The target is the calponin-homology (CH) domain of the human DISP complex protein LRCH3.

Target sequence: REEELELIDQLRKHIEYRLKVSLPCDLGAALTDGVVLCHLANHVRPRSVPSIHVPSPAVPKLTMAKCRRNVENFLEACRKIGVPQEQLCLPLHILEEKGLSQVAVTVQALLELA

Starting minibinder sequence: PSGEERSLEAQIRRGIRKYFRKERKMRKKMAVAIAEGDRGPAARERYDEVMSAAFRLHIAFQAEMGGLFARLRAVRAANQ

Here is the predicted structure of the unmutated complex.
Amino acid sequence: REEELELIDQLRKHIEYRLKVSLPCDLGAALTDGVVLCHLANHVRPRSVPSIHVPSPAVPKLTMAKCRRNVENFLEACRKIGVPQEQLCLPLHILEEKGLSQVAVTVQALLELA
Amino acid sequence: PSGEERSLEAQIRRGIRKYFRKERKMRKKMAVAIAEGDRGPAARERYDEVMSAAFRLHIAFQAEMGGLFARLRAVRAANQ
């Protein structure tokens, strides 16, 4: 649990440093729409996620379908960039906040390939 | 609570208008950067800058609006 909190803190620091942003306090919630992660993949390799689903005037909060599509596109981008399958987290780790430590492993592997 | 609810709704409407005005401009910049992105180091730098700016806009929207949505839900639940 303490080790999981340290991994989450390191995950936040890596994202904030590379993308030059400040993330909200609840990192798990901030990642659930997949937008942050898609931008991270595009930072590592441009156009890895060519279309990111973002809020619109009619739907200012993304639907689960759009969030899932972003997350799946992120994971596929990670695979194509070269993150080994065994280091890829599952969509539920992001969408349902059921494994930020697994997300941290995926993001660390992705950033090592930058 | 009724006054707070209406104040929160007004704040949310203003925030949505502010965000999507900026997002529309950003989308145009992104389209240009995507079209040019593979044409050399200067083009890659412009692509990275535009994408970072688009990302920062998204984060700013989430930071501002997430709190307002949560407060509005809480006020509505207390009144029902």
């Amino acid at each position: 649990r303490e080790e999981e909190l340290e991994l989450i803190d390191q995950l936040r620091k890596h994202i904030e440093y590379r993308l030059k942003v400040s993330l909200p306090c609840d990192l798990g919630a901030a990642l659930t729409d997949g937008v942050v992660l898609c931008h991270l993949a595009n930072h590592v390799r441009p156009r890895s996620v060519p279309s990111i689903h973002v809020p619109s005037p009619a739907v200012p909060k993304l639907t689960m379908a759009k969030c899932r599509r972003n997350v799946e596109n992120f994971l596929e981008a990670c695979r194509k960039i070269g993150v080994p399958q065994e280091q890829l987290c599952l969509p539920l780790h992001i969408l349902e906040e059921k494994g930020l430590s697994q997300v941290a492993v995926t993001v660390q592997a992705l950033l090592e390939l930058a | 609570p009724s006054g707070e609810e209406r104040s929160l709704e007004a704040q949310i409407r203003r925030g949505i208008r502010k965000y999507f005005r900026k997002e529309r401009k950003m989308r145009k910049k992104m389209a240009v950067a995507i079209a040019e992105g593979d044409r050399g180091p200067a083009a890659r730098e412009r692509y990275d800058e535009v994408m970072s700016a688009a990302f920062r806009l998204h984060i700013a929207f989430q930071a501002e609006m997430g709190g307002l949505f949560a407060r509005l839900r809480a006020v509505r639940a207390a009144n029902q």

Every structure and every effect on binding described here comes from calculation rather than experiment.

The first trial makes the edit F20S in the binder's first helix, where the phenylalanine rests against P57 in a target loop. The edit is predicted to destabilize the complex. No reliable pose emerges for the variant, but serine is probably too small and polar to replace a ring lying against proline.

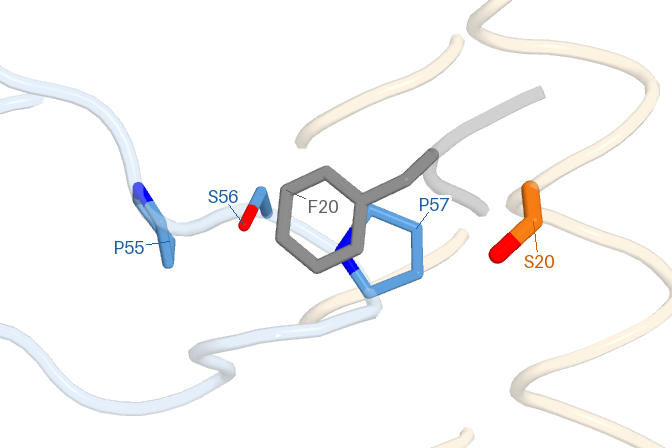
The F20S edit, with the old side chain in gray, the new one in orange, and target residues P55, S56 and P57 in blue. Each close-up shows one of several predicted models, with close polar atoms joined by dashes; the description keeps to bonds found in a majority of the models.

The second trial combines G37Q in the first helix with F61M in the second. The glycine only grazes target R47, while the phenylalanine lies against target P55. Predicted binding is essentially unchanged, and neither edit is kept. Q37 reaches target P46 and R47, and M61 spans target P55 to P57. However, the binder shifts and loses other contacts, including the hydrogen bond from its H58 to target D33, so gains and losses may cancel.

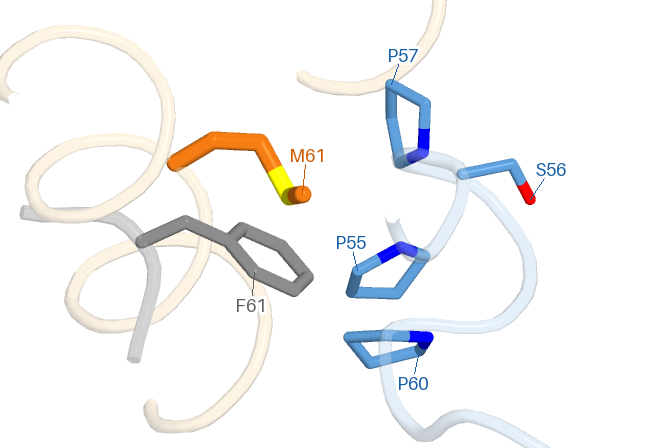
The F61M edit beside target P55, S56, P57 and P60.

The third trial pairs F20S with H58Q, replacing both the ring on target P57 and a histidine that hydrogen-bonds to target D33 and touches V35 and P55. The pair is disfavored by the calculation and yields no dependable structure. Since F20S is disfavored alone, the effect of glutamine cannot be separated out.

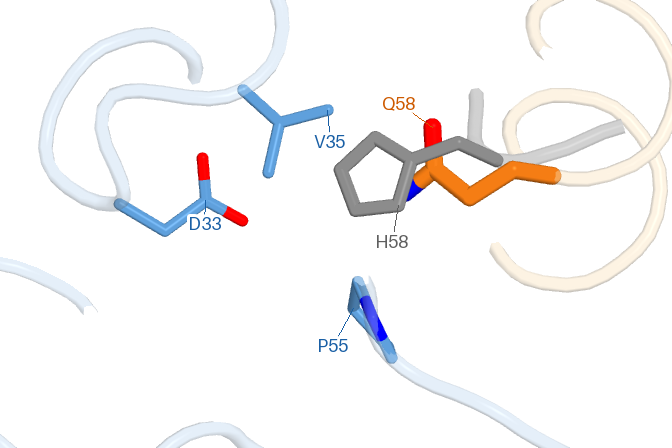
The H58Q edit beside target D33, V35 and P55.

In the fourth trial, G37N adds a short amide side chain where glycine brushes target R47. The modelled interaction stays about as strong, and the edit is set aside. Although binder I16 and R17 pick up contacts along target P55 to P57, the asparagine finds no lasting partner, which may be why it matters little.

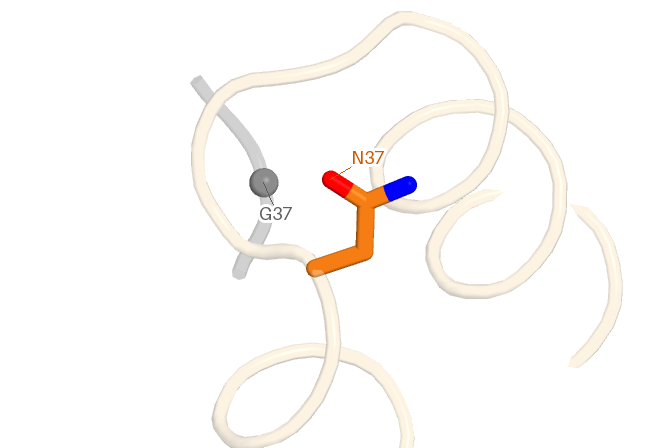
The G37N edit, with the old binder laid onto the new pose and no target residue near enough to draw.

The fifth trial, F20H, puts a different ring in place of the one on target P57. Predicted binding is reduced, and the binder cannot be placed with confidence. Together with the serine result, this suggests that position 20 needs a large nonpolar surface, which the more polar imidazole does not supply.

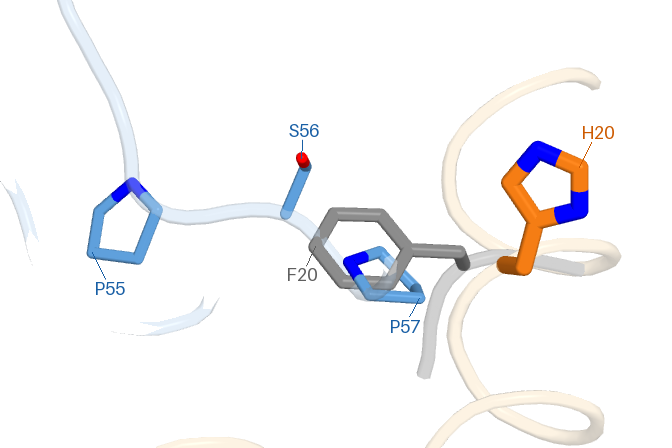
The F20H edit beside target P55, S56 and P57.

The sixth trial joins I16M and F61I, at residues that touch target P60 and P55, respectively. The modelled interaction gets weaker, with no trustworthy pose to inspect. Both edits preserve hydrophobicity, so a poorer fit to the loop is plausible, though either could be responsible.

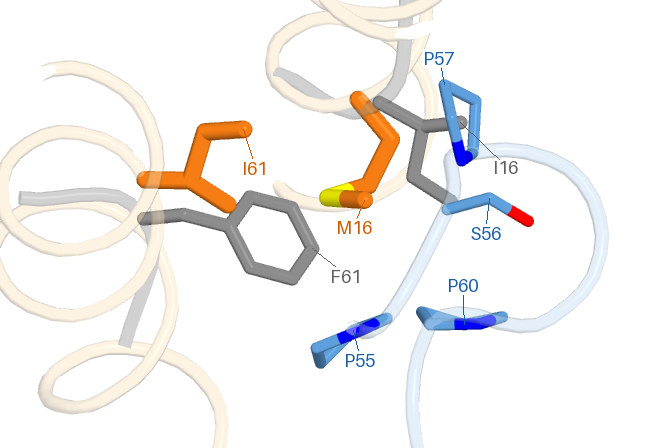
The I16M and F61I edits beside target P55, S56, P57 and P60.

The seventh trial makes Y47L and Q62M in the second helix. The tyrosine covers target P46 and hydrogen-bonds to the backbone of R47, while the glutamine hydrogen-bonds to target D33. The edits are predicted to destabilize the complex, and the pose is uncertain. Neither new side chain can replace those hydrogen bonds, a possible cost that cannot be divided between them.

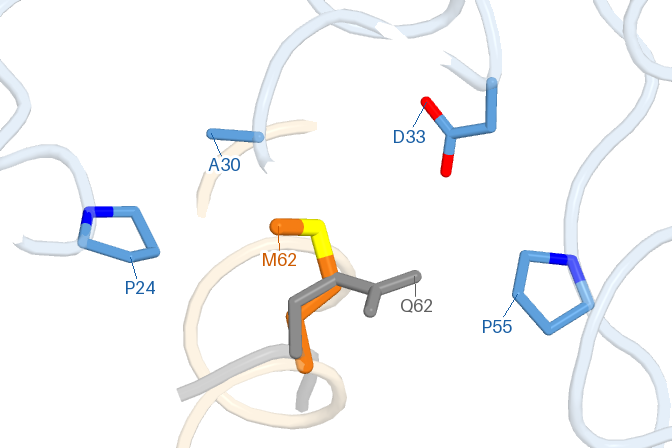
The Q62M edit beside target P24, A30, D33 and P55.

The eighth trial, again on the starting design, combines F55L with F61M. Binder F55 sits on a patch formed by target L19, V21, V36 and H39, and F61 meets target P55. Predicted binding is greatly improved, making this the best design so far. L55 touches the same patch, M61 reaches target P57 as well as P55, and binder I59 now meets target V21. Leucine may fit the patch more comfortably while flexible methionine follows the loop, but neither edit is tested alone.

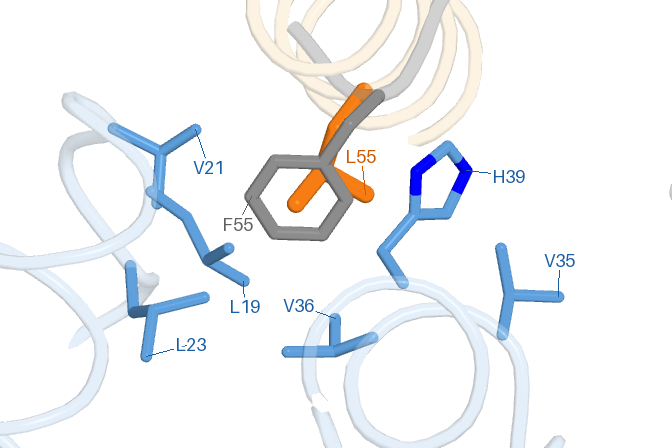
The F55L edit among target L19, V21, L23, V35, V36 and H39.

The ninth trial adds H58I, replacing a histidine that in this design lies against target V35 and P55. The edit is favored by the calculation and carried forward. Isoleucine keeps both contacts and adds target V54, while binder M61, Q62 and M65 gain contacts along target P55 to P57. A nonpolar side chain probably suits these valine and proline neighbors better than histidine does.

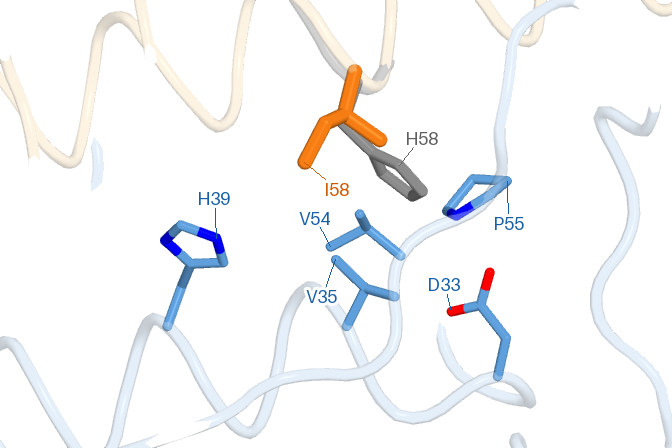
The H58I edit beside target D33, V35, H39, V54 and P55.

In the tenth trial, I58F enlarges the side chain touching target V35, V54 and P55. Predicted binding is about the same, so isoleucine stays. Phenylalanine keeps V35 and P55 but misses V54. Binder Q62 gains a hydrogen bond to target D33, while binder D38 loses its salt bridge to target R47. The position appears to accept either hydrophobic shape.

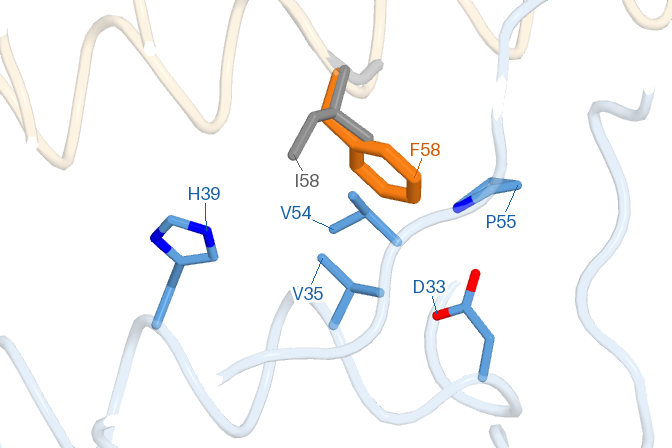
The I58F edit beside target D33, V35, H39, V54 and P55.

The eleventh trial brings together D48A and F69I in the second helix. The aspartate scarcely reaches target H43, and the phenylalanine rests on target A58 and P60. The calculation shows no clear preference, and both edits are dropped. A48 remains marginal and I69 retains only P60, suggesting that neither the charge nor the ring is essential.

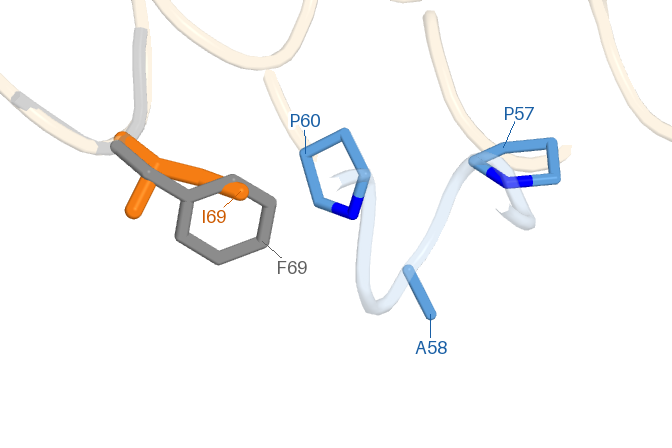
The F69I edit beside target P57, A58 and P60.

The twelfth trial, I16W, replaces a first-helix residue that now touches target P57 and A58. Predicted stability hardly moves, and the edit is not retained. Tryptophan keeps both contacts and hydrogen-bonds to the backbone of P57, but binder E23, M65 and F69 lose contacts with the same loop, perhaps offsetting the gain.

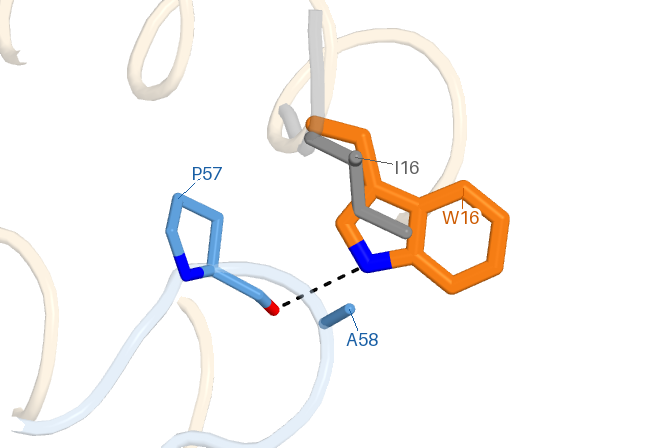
The I16W edit beside target P57 and A58.

The thirteenth trial makes I34Q in the first helix, where isoleucine leans on target R47 and hydrogen-bonds to it through the binder's backbone. Predicted binding is effectively unchanged, so I34 remains. Glutamine still touches R47, but that hydrogen bond and the salt bridge from binder D38 disappear. New contacts from the second helix to target H39 and N42 may compensate.

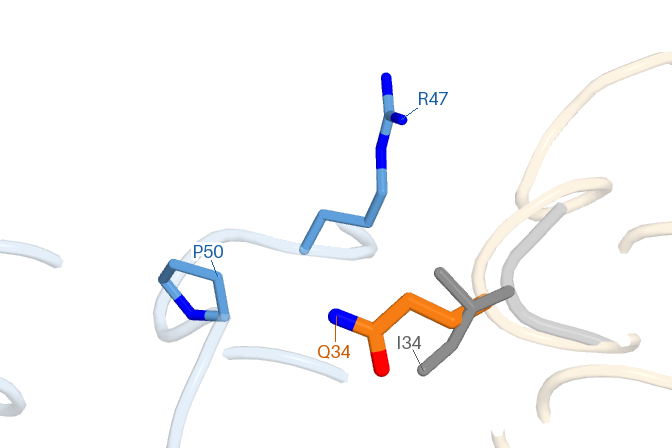
The I34Q edit beside target R47 and P50.

In the fourteenth trial, M61Y replaces the methionine lying along target P55, S56 and P57. The modelled interaction gets weaker, and methionine is kept. Tyrosine hydrogen-bonds to the backbone of target P57 and touches P60, but gives up the earlier packing. Its rigid ring probably follows this loop less closely than a flexible chain.

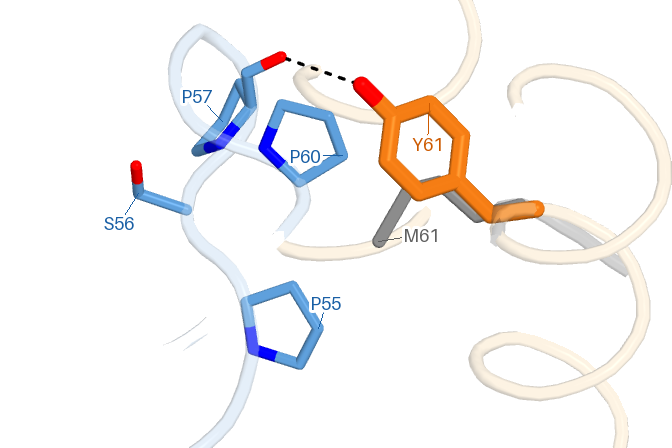
The M61Y edit beside target P55, S56, P57 and P60.

The fifteenth trial makes G37V, at a glycine with no persistent target contact in the best design so far. Predicted binding is slightly improved, and the edit is kept. Valine rests on target P46, while the hydrogen bond from binder Y47 moves from the backbone of target R47 to that of N42. Since asparagine, and glutamine alongside F61M, bring no gain, a compact nonpolar contact may account for the small benefit.

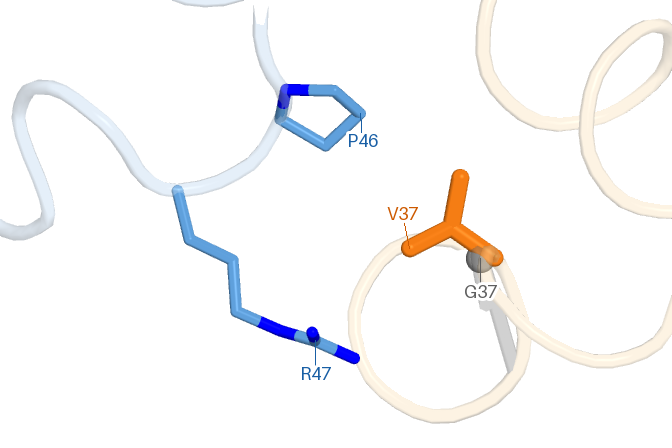
The G37V edit beside target P46 and R47.

The best design overall carries G37V, F55L, H58I and F61M. Its interface is confidently modelled, and its predicted binding is far stronger than that of the starting design.

Final sequence: PSGEERSLEAQIRRGIRKYFRKERKMRKKMAVAIAEVDRGPAARERYDEVMSAALRLIIAMQAEMGGLFARLRAVRAANQ

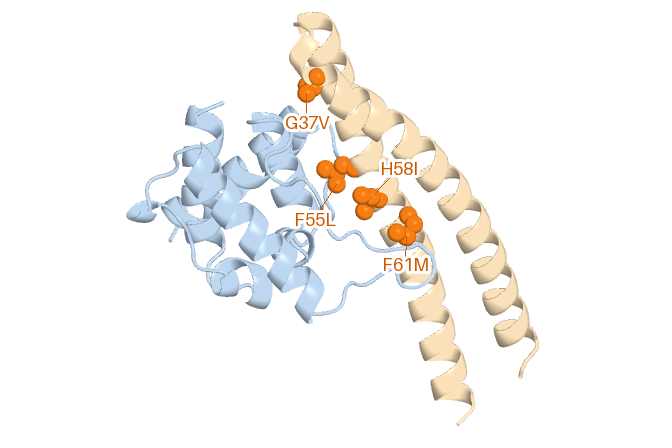
The whole final complex, with the target in pale blue, the binder in pale orange and side chains that differ from the start as orange spheres.

For this target, the predictions favor a nonpolar face on the binder's second helix. Leucine at 55 covers target L19, V21, V36 and H39, and is favored together with methionine at 61, which follows target P55 to P57. Between them, isoleucine or phenylalanine at 58 meets target V35 and P55. On the first helix, the calculation prefers phenylalanine at 20 and, slightly, valine at 37. Polar contacts border this core, including the salt bridge from binder D38 to target R47 and hydrogen bonds from binder R44, Y47 and Q62 to the target's backbone. The predictions argue against serine or histidine at 20, tyrosine at 61, and the pairs I16M with F61I and Y47L with Q62M. An added hydrogen bond brings no predicted advantage here when it comes at the expense of packing along the target's proline-rich loop.